# Fitting an antibody to the helices of a DUF892 protein

A glutamate projects from a helix of the target, a DUF892 domain-containing protein from Bradyrhizobium, and a loop of the starting antibody gathers around it. The binder is an Fv, made of a heavy variable domain (VH) and a light one (VL). Every structure and binding outcome here is a prediction, with no measured affinity behind it.

Target sequence: MKDMQAHLERLRNEAEECELISKLATNATKKALFAKLAEHHRALVKEVEGAVASCSPSPSDDRVASEREGSPDA

Starting design: VH: QVQLQQSGPRLVRPSQTLSLTCAISGDSDEDLFYLLSWIRQSPSRGLEWLGRTYEFTSEGNKYAVSVESRITVNPDTSRNQFTLQLNSVTPEDTALYYCARSLVTVDTDPYFEYWGQGTLVTVSS VL: QSALTQPASVSGSPGQSITISCTGTSSDVGFEDYVHWYQQHPDKAPKVLLYEVSKRPSGVSSRFSGSKSGNTASLTISGLQAEDQADYHCQSGYFLSSRVFGGGTKLTVL

Predicted complex (target, then binder):
Amino acid sequence: MKDMQAHLERLRNEAEECELISKLATNATKKALFAKLAEHHRALVKEVEGAVASCSPSPSDDRVASEREGSPDA
Amino acid sequence: QVQLQQSGPRLVRPSQTLSLTCAISGDSDEDLFYLLSWIRQSPSRGLEWLGRTYEFTSEGNKYAVSVESRITVNPDTSRNQFTLQLNSVTPEDTALYYCARSLVTVDTDPYFEYWGQGTLVTVSS
Amino acid sequence: QSALTQPASVSGSPGQSITISCTGTSSDVGFEDYVHWYQQHPDKAPKVLLYEVSKRPSGVSSRFSGSKSGNTASLTISGLQAEDQADYHCQSGYFLSSRVFGGGTKLTVL
């Protein structure tokens, strides 16, 4: 869990950096690249947040498919 | 076709500022995005990443913790160059300094594809 | 940030296979497949050999292969040749964040 929290913070920082660079870039293609990269990292954050939540005790494992995002081996 | 050409003084006295320039030539695609980095190498430390800048702004620059209080990297878009300044040098900063360039894409983690020729900087009285 | 751990040296005879390890933590080598390898001949700048663990740039021989398990990445060189004698560096990091190199491995071809 501590490693997953660190991964989550890294992904959040990368999303914020991509958003900053997208705003600062003047070339439309570069702006679009970093906006897409920000969206990608925000999606990863959401997946890792879900994996962290799924590591808590759950009433039923069959109702929600859980995936561990941010695994070092993935 | 892409070339990184380094320049700068090779001898620097302790407590002074080490300054290097990396000039990039060959075709760069205006639609591609690059990271511009400085890396040094010494027998005792091996390769050591120092920091990087974006090609069009130093906003959001990253630096290695070991030098972050003394280092500045700046892009110079008008000259297609970027610079390293390392303040308050000691003999521990004697090393072979490289500049390098990485491509940023959606699909691939950046790696150092192009390197300068290296500049041996000696910090000595 | 601590340097990644590589053996200081390895050796092999022509035609043999050798493996160079690169060990870090779950925050670097163990985080995604973002390990890159560089080959460096004497008095030359490093040159990318593999990227993202196992991918070869154009022009790199298939004798070079890579793998990763847990917090350890491995570079394997098969069919050793005299020109493979060089220093080998692993490097980890993620995207726009800080990068870290291994200590380097000197390969001697006997």

Numbering runs sequentially along each chain, without an antibody numbering scheme. The glutamate is target Glu14, and it meets CDR-L3, the third binding loop of VL. CDR-L1 lies near the target's N-terminus, while the VH loops cover a stretch from target Glu17 to Leu37. A script chooses the replacements and applies them to the best design so far.

## CDR-H2 and CDR-L3 along the target's charged residues

Q: What does VH E55D, in CDR-H2, do to the starting design?

A: It is predicted to weaken binding. VH Glu55 forms a salt bridge with target Lys30, and aspartate, one carbon shorter, keeps it. Elsewhere, VL Ser26 loses a backbone hydrogen bond to target His7, while VH Arg52 gains a salt bridge to target Glu17, among other additions. These mixed changes do not clearly explain the result.

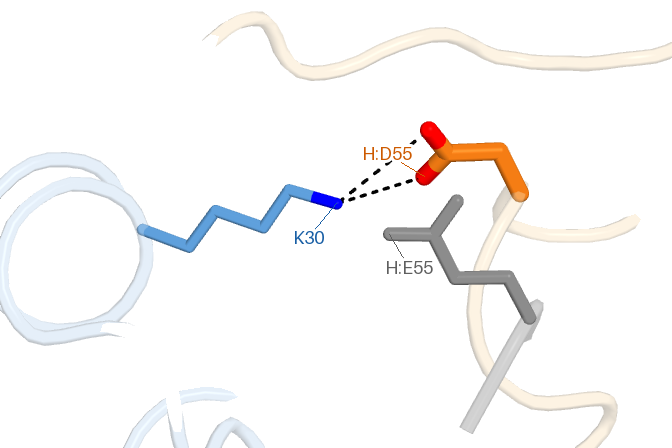
VH E55D is shown beside target Lys30, with the old side chain in gray, the new one in orange and the target residue in blue. The close-ups each come from a single predicted structure, whose polar contacts are dashed; the discussion ignores those that don't recur across predictions.

Q: How does VL L96K, in CDR-L3, fare?

A: This design is far less likely to bind, by the model. VL Leu96 makes a backbone hydrogen bond to target Glu14 and rests against target Glu17. Lysine might seem a natural partner for those acids, but the model cannot place the new design reliably. Nearby opposite charge is no guarantee of a fit.

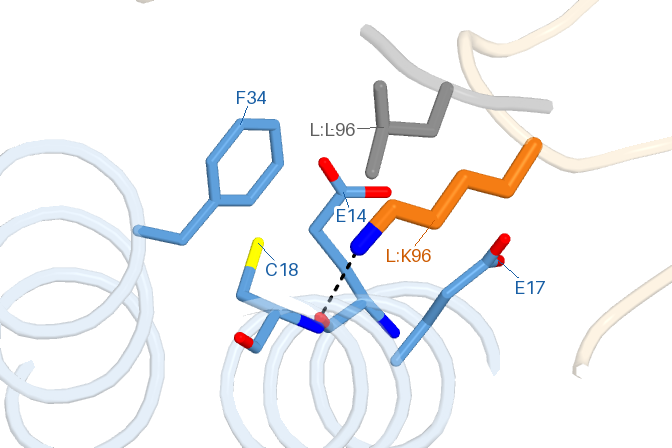
VL L96K is shown with target Glu14, Glu17, Cys18 and Phe34.

Q: What follows from VH R52H/G60L, both in CDR-H2?

A: The pair is computed to be unfavorable. VH Arg52 and Gly60 each only graze target Glu17, and no dependable bound arrangement emerges once they are replaced. Histidine gives up arginine's reach and most of its charge, while leucine adds bulk where there was no side chain. This design cannot separate the two effects.

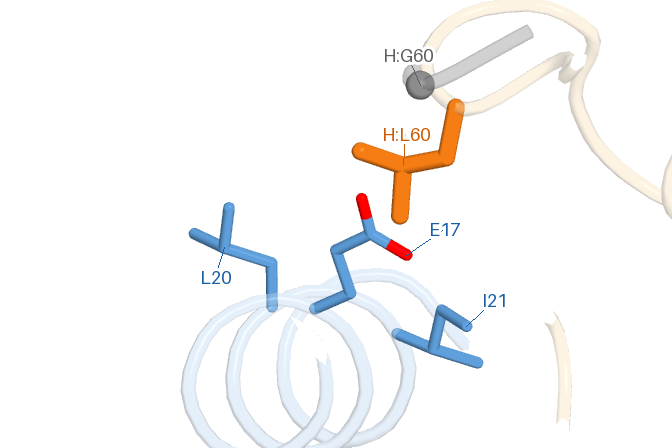
VH G60L appears with target Glu17, Leu20 and Ile21.

Q: And VH R52H by itself?

A: Binding is again predicted to weaken. The slight contact of VH Arg52 with target Glu17 gives way to an uncertain complex, so histidine is costly even with VH Gly60 intact. A long, positive side chain may suit this acidic neighborhood. The effect of VH G60L alone remains unknown.

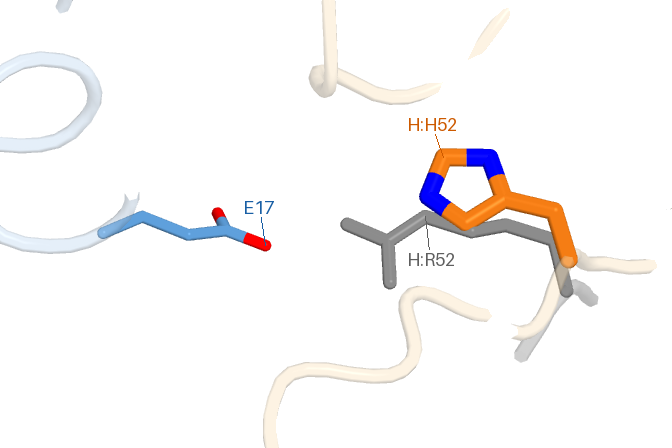
VH R52H is drawn next to target Glu17.

## CDR-L3 and neighboring loops

Q: Still working from the starting design, what does VL E32L/F95L do in CDR-L1 and CDR-L3?

A: It makes the antibody less likely to bind, by the model. VL position 32 has no lasting target contact as either glutamate or leucine. VL Phe95 spans target Glu14, Cys18, Leu37 and His41, whereas leucine reaches only His41, and VL Tyr94 loses its hydrogen bond to that histidine. The missing ring is a plausible cause, though the two replacements are not separated.

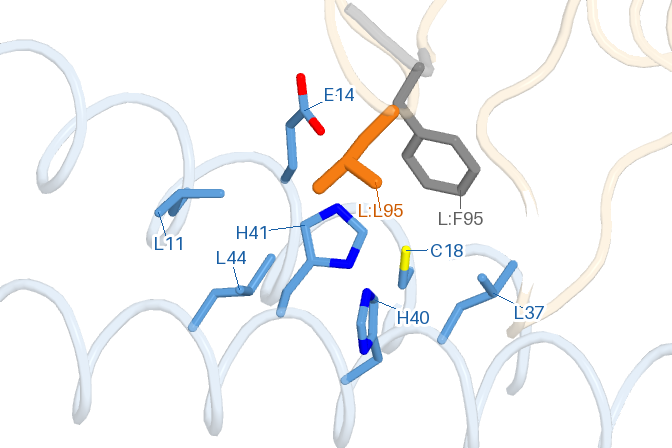
VL F95L is shown among target residues including Glu14, Cys18, Leu37 and His41.

Q: What about VL S26Y/F95P, in the same two loops?

A: This combination is computed to be unfavorable. VL Ser26 hydrogen-bonds to target Asp3 and His7; with tyrosine there is a backbone bond to Asp3 and packing against target Met4. Proline at VL position 95 gives up the ring's broad packing and merely brushes target Glu14. It also restricts the backbone, which may distort the loop, but either replacement could contribute.

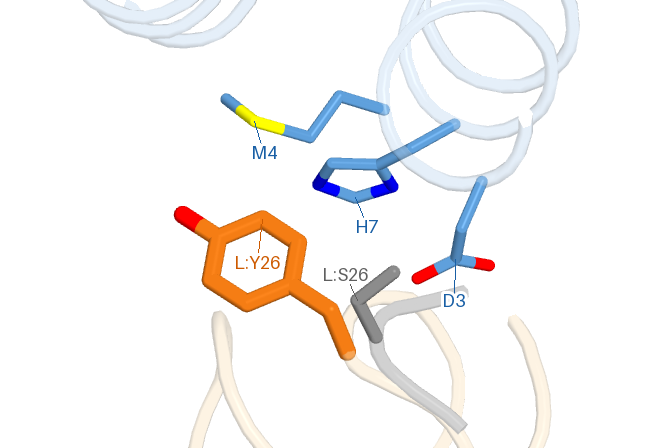
VL S26Y is shown with target Asp3, Met4 and His7, with the old binder superimposed on the new pose.

Q: How does VL F95K do as a single replacement?

A: It is predicted to weaken binding. Lysine still lies against target Leu37 and His41 but loses the phenylalanine's packing on target Glu14 and Cys18. New salt bridges from VH Arg52 and Lys62 to the target's glutamates apparently do not compensate. The patch seems to suit a broad nonpolar ring better than a slender charged chain.

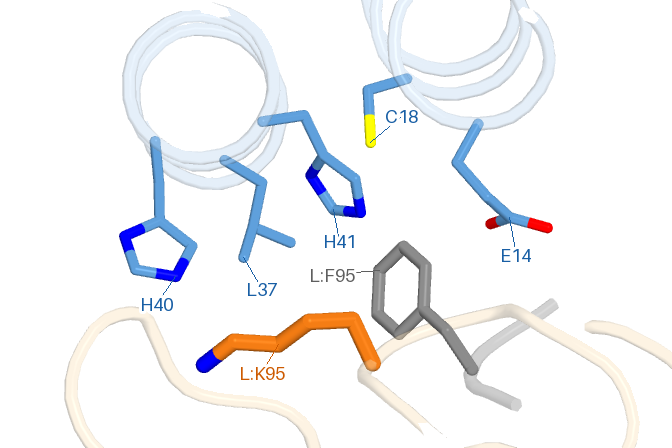
VL F95K appears with target Glu14, Cys18, Leu37, His40 and His41.

Q: What happens with VH L32W/VL F95Y, in CDR-H1 and CDR-L3?

A: By the model, the design is less likely to bind. VH position 32 only skims target Lys30, whether leucine or tryptophan. VL Tyr95 keeps target Leu37 and His41 and adds His40, but no longer packs against Glu14 or Cys18. Its hydroxyl may shift the ring, although the tryptophan cannot be ruled out as a cause.

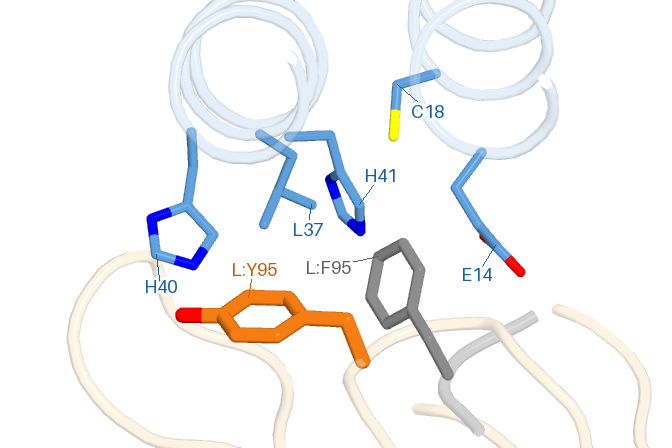
VL F95Y is drawn with target Glu14, Cys18, Leu37, His40 and His41.

## The VH loops and CDR-L3 across the site

Q: What is the effect of VH D31F, in CDR-H1?

A: The replacement is computed to be unfavorable. VH Asp31 sits against target Thr29, just past a loop of the target, and with phenylalanine the model finds no trustworthy placement. A large hydrophobic ring may be a poor match for this polar spot.

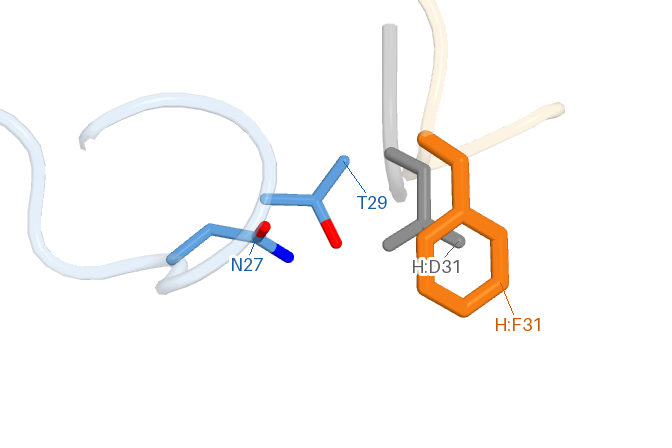
VH D31F is shown near target Asn27 and Thr29.

Q: How does the antibody respond to VL L96F, in CDR-L3?

A: Its binding is predicted to weaken. Phenylalanine preserves the backbone hydrogen bond to target Glu14 and trades leucine's packing on target Glu17 for packing on Glu14, Cys18, Phe34 and Leu37. Farther off, VH Glu30 loses its backbone bond to target Asn27. The contacts offer no clear explanation, and they show that more extensive packing need not improve a prediction.

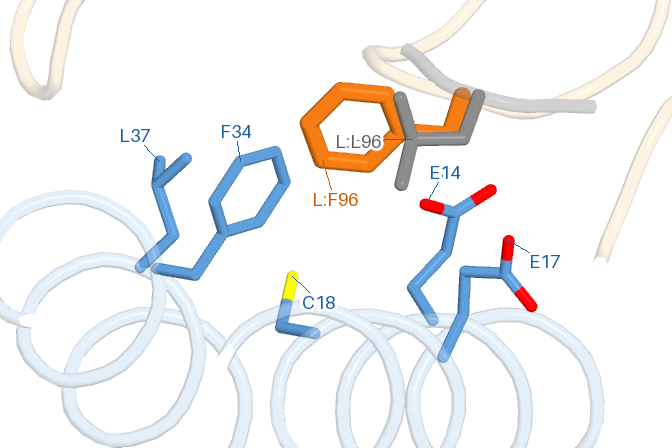
VL L96F appears among target Glu14, Glu17, Cys18, Phe34 and Leu37.

Q: What comes of VH T105F/VL Y94R, in CDR-H3 and CDR-L3?

A: The pair is computed to be strongly unfavorable. VH Thr105 has only glancing contact with target Leu33 and Leu37. VL Tyr94, however, nestles against target Arg10, Leu11, Glu14 and His41 and hydrogen-bonds to the histidine. The new complex is too uncertain to read. Losing that ring and putting positive charge beside target Arg10 could be costly, as could the added bulk in VH.

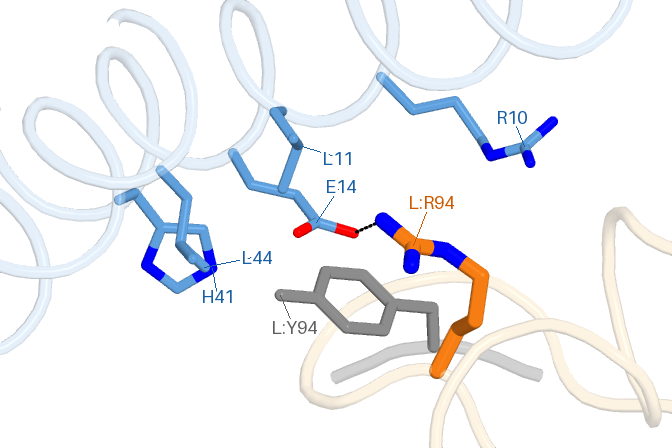
VL Y94R is shown with target Arg10, Leu11, Glu14, His41 and Leu44.

Q: What does VH E30Q/E59R do in CDR-H1 and CDR-H2?

A: It is predicted to strengthen binding, and it succeeds the starting design as the best design so far. VH Glu30 has a backbone hydrogen bond to target Asn27, and glutamine extends that bonding to target Lys30. VH Arg59 leans on target Leu24, as the glutamate did, and VL Ser97 gains a hydrogen bond to target Glu14. Better hydrogen bonding or reduced negative charge may help, but this design alone cannot credit either replacement.

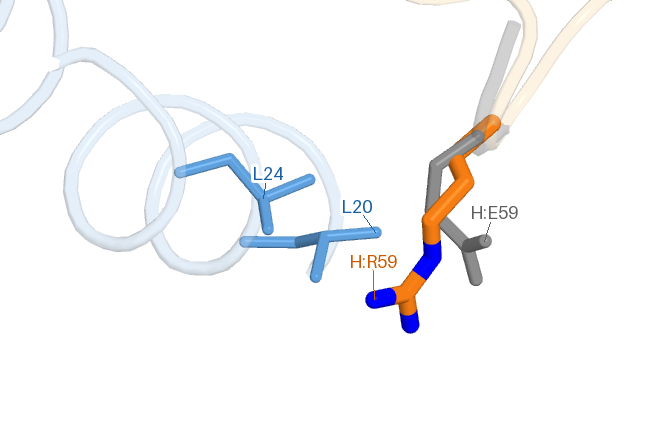
VH E59R is drawn beside target Leu20 and Leu24.

Q: With that pair carried forward, how does VH V106I fare in CDR-H3?

A: The design is more likely to bind, by the model, and becomes the best design so far. Valine and isoleucine both lie against target Lys36 and Leu37, so the partners are unchanged. Isoleucine's extra carbon may fit more snugly against the leucine and the nonpolar stem of the lysine.

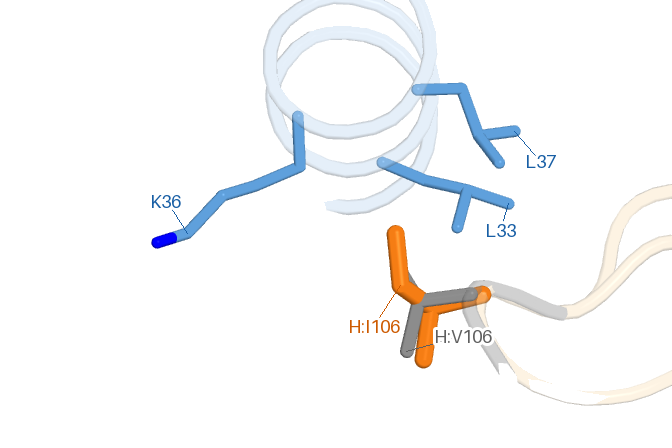
VH V106I appears with target Leu33, Lys36 and Leu37.

Q: What if VH Q30E restores the original residue while VH Arg59 and Ile106 stay?

A: The reversal is computed to be unfavorable, so glutamine remains. The backbone hydrogen bonds from VH Gln30 to target Asn27 and Lys30 fade to faint contact. This isolates a benefit of glutamine in the current design. The two side chains are similar in size, which suggests that the neutral amide lets CDR-H1 sit better.

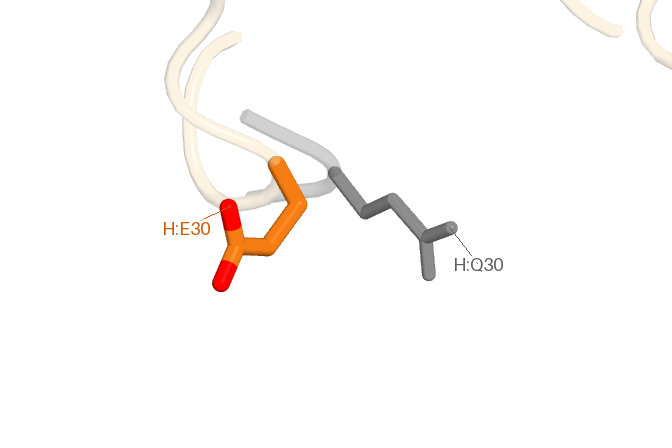
VH Q30E is shown with no target residue close enough to be drawn.

## CDR-L1 and CDR-H3

Q: What is the result of VL E32G, in CDR-L1?

A: It is computed to be favorable and joins the best design so far. VL Glu32 has no steady partner on the target, and glycine only just reaches target His7 and Arg10. The larger changes are next door. VL Asp33 gains a salt bridge to target Arg10, VL Phe31 leaves that arginine and picks up target Asp3 and Met4, and VL Ser27 loses its backbone bond to the arginine. Glycine's flexibility or small size may let the loop settle differently.

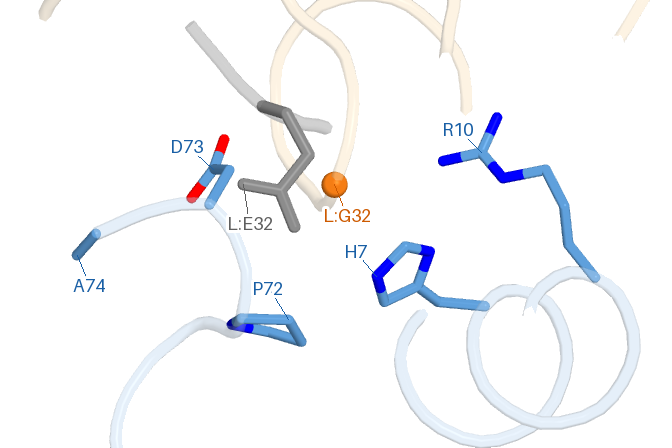
VL E32G is shown with target His7, Arg10, Pro72, Asp73 and Ala74.

Q: In the same loop, what does VL S26Q do?

A: Predicted binding stays about the same, and serine is retained. The hydrogen bond from VL Ser26 to target Asp3 gives way to glutamine packing against the same residue, apparently an even trade.

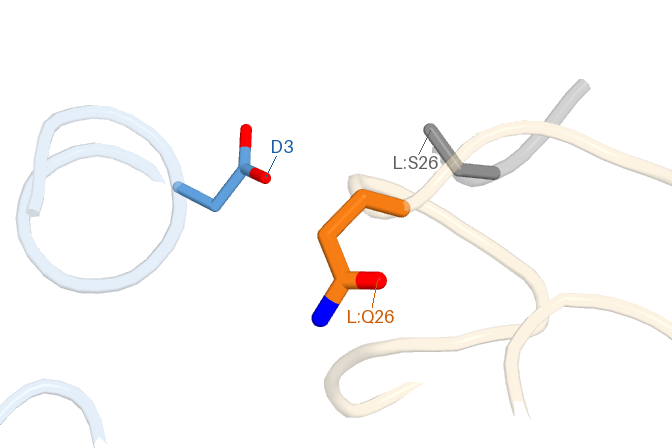
VL S26Q is drawn next to target Asp3.

Q: How does VH I106N, in CDR-H3, turn out?

A: It is predicted to weaken binding, so isoleucine stays. Where VH Ile106 presses against target Lys36 and Leu37, asparagine makes only marginal contact with them and with target Leu33. Together with the valine comparison, this suggests that the position needs enough nonpolar bulk to meet the helix.

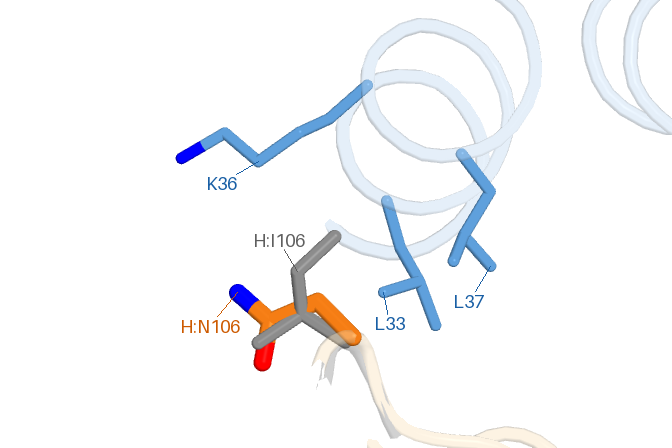
VH I106N appears with target Leu33, Lys36 and Leu37.

## The whole interface

The best design overall carries VH E30Q/E59R/V106I and VL E32G. By the model, it is far more likely to bind than the starting design, and its interface is predicted with confidence.

Final design: VH: QVQLQQSGPRLVRPSQTLSLTCAISGDSDQDLFYLLSWIRQSPSRGLEWLGRTYEFTSRGNKYAVSVESRITVNPDTSRNQFTLQLNSVTPEDTALYYCARSLVTIDTDPYFEYWGQGTLVTVSS VL: QSALTQPASVSGSPGQSITISCTGTSSDVGFGDYVHWYQQHPDKAPKVLLYEVSKRPSGVSSRFSGSKSGNTASLTISGLQAEDQADYHCQSGYFLSSRVFGGGTKLTVL

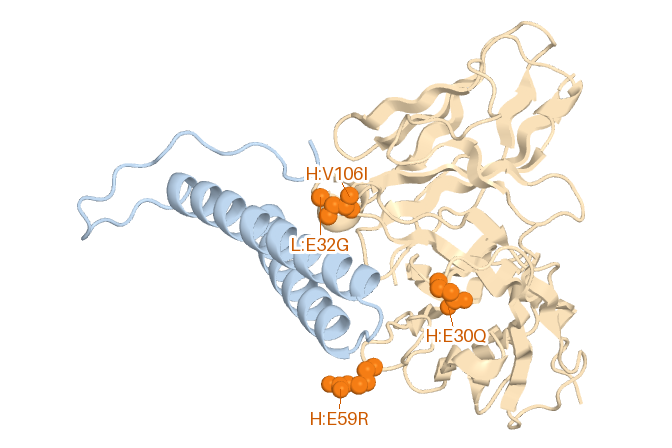
The whole final complex is shown with the target in pale blue, the binder in pale orange and the side chains that differ from the start as orange spheres.

The predictions favor keeping the CDR-L3 core. VL Tyr94 supplies a ring and a hydrogen bond at target His41, VL Phe95 spans target Glu14, Cys18, Leu37 and His41, and VL Leu96 and Ser97 hold target Glu14 through backbone hydrogen bonds. In CDR-L1, they favor glycine at VL position 32, with VL Asp33 paired to target Arg10, while VL position 26 accepts serine or glutamine.

On the VH side, the modelled interface uses the rings of Phe33, Tyr54 and Phe56 around target Ile21, though none is varied here. The predictions prefer neutral glutamine at VH position 30, hydrophobic isoleucine at 106, arginine over histidine at 52, and glutamate over aspartate at 55, opposite target Lys30. VH Arg59, which ends up against target Leu20, belongs to a favored pair but is untested alone.

The predictions argue against lysine at VL position 95 and especially 96, phenylalanine at VL position 96 or VH position 31, and asparagine at VH position 106. They also disfavor every design that replaces VL Tyr94 or Phe95. What they favor is an intact aromatic core, with modest adjustments of charge, size and flexibility in the loops around it.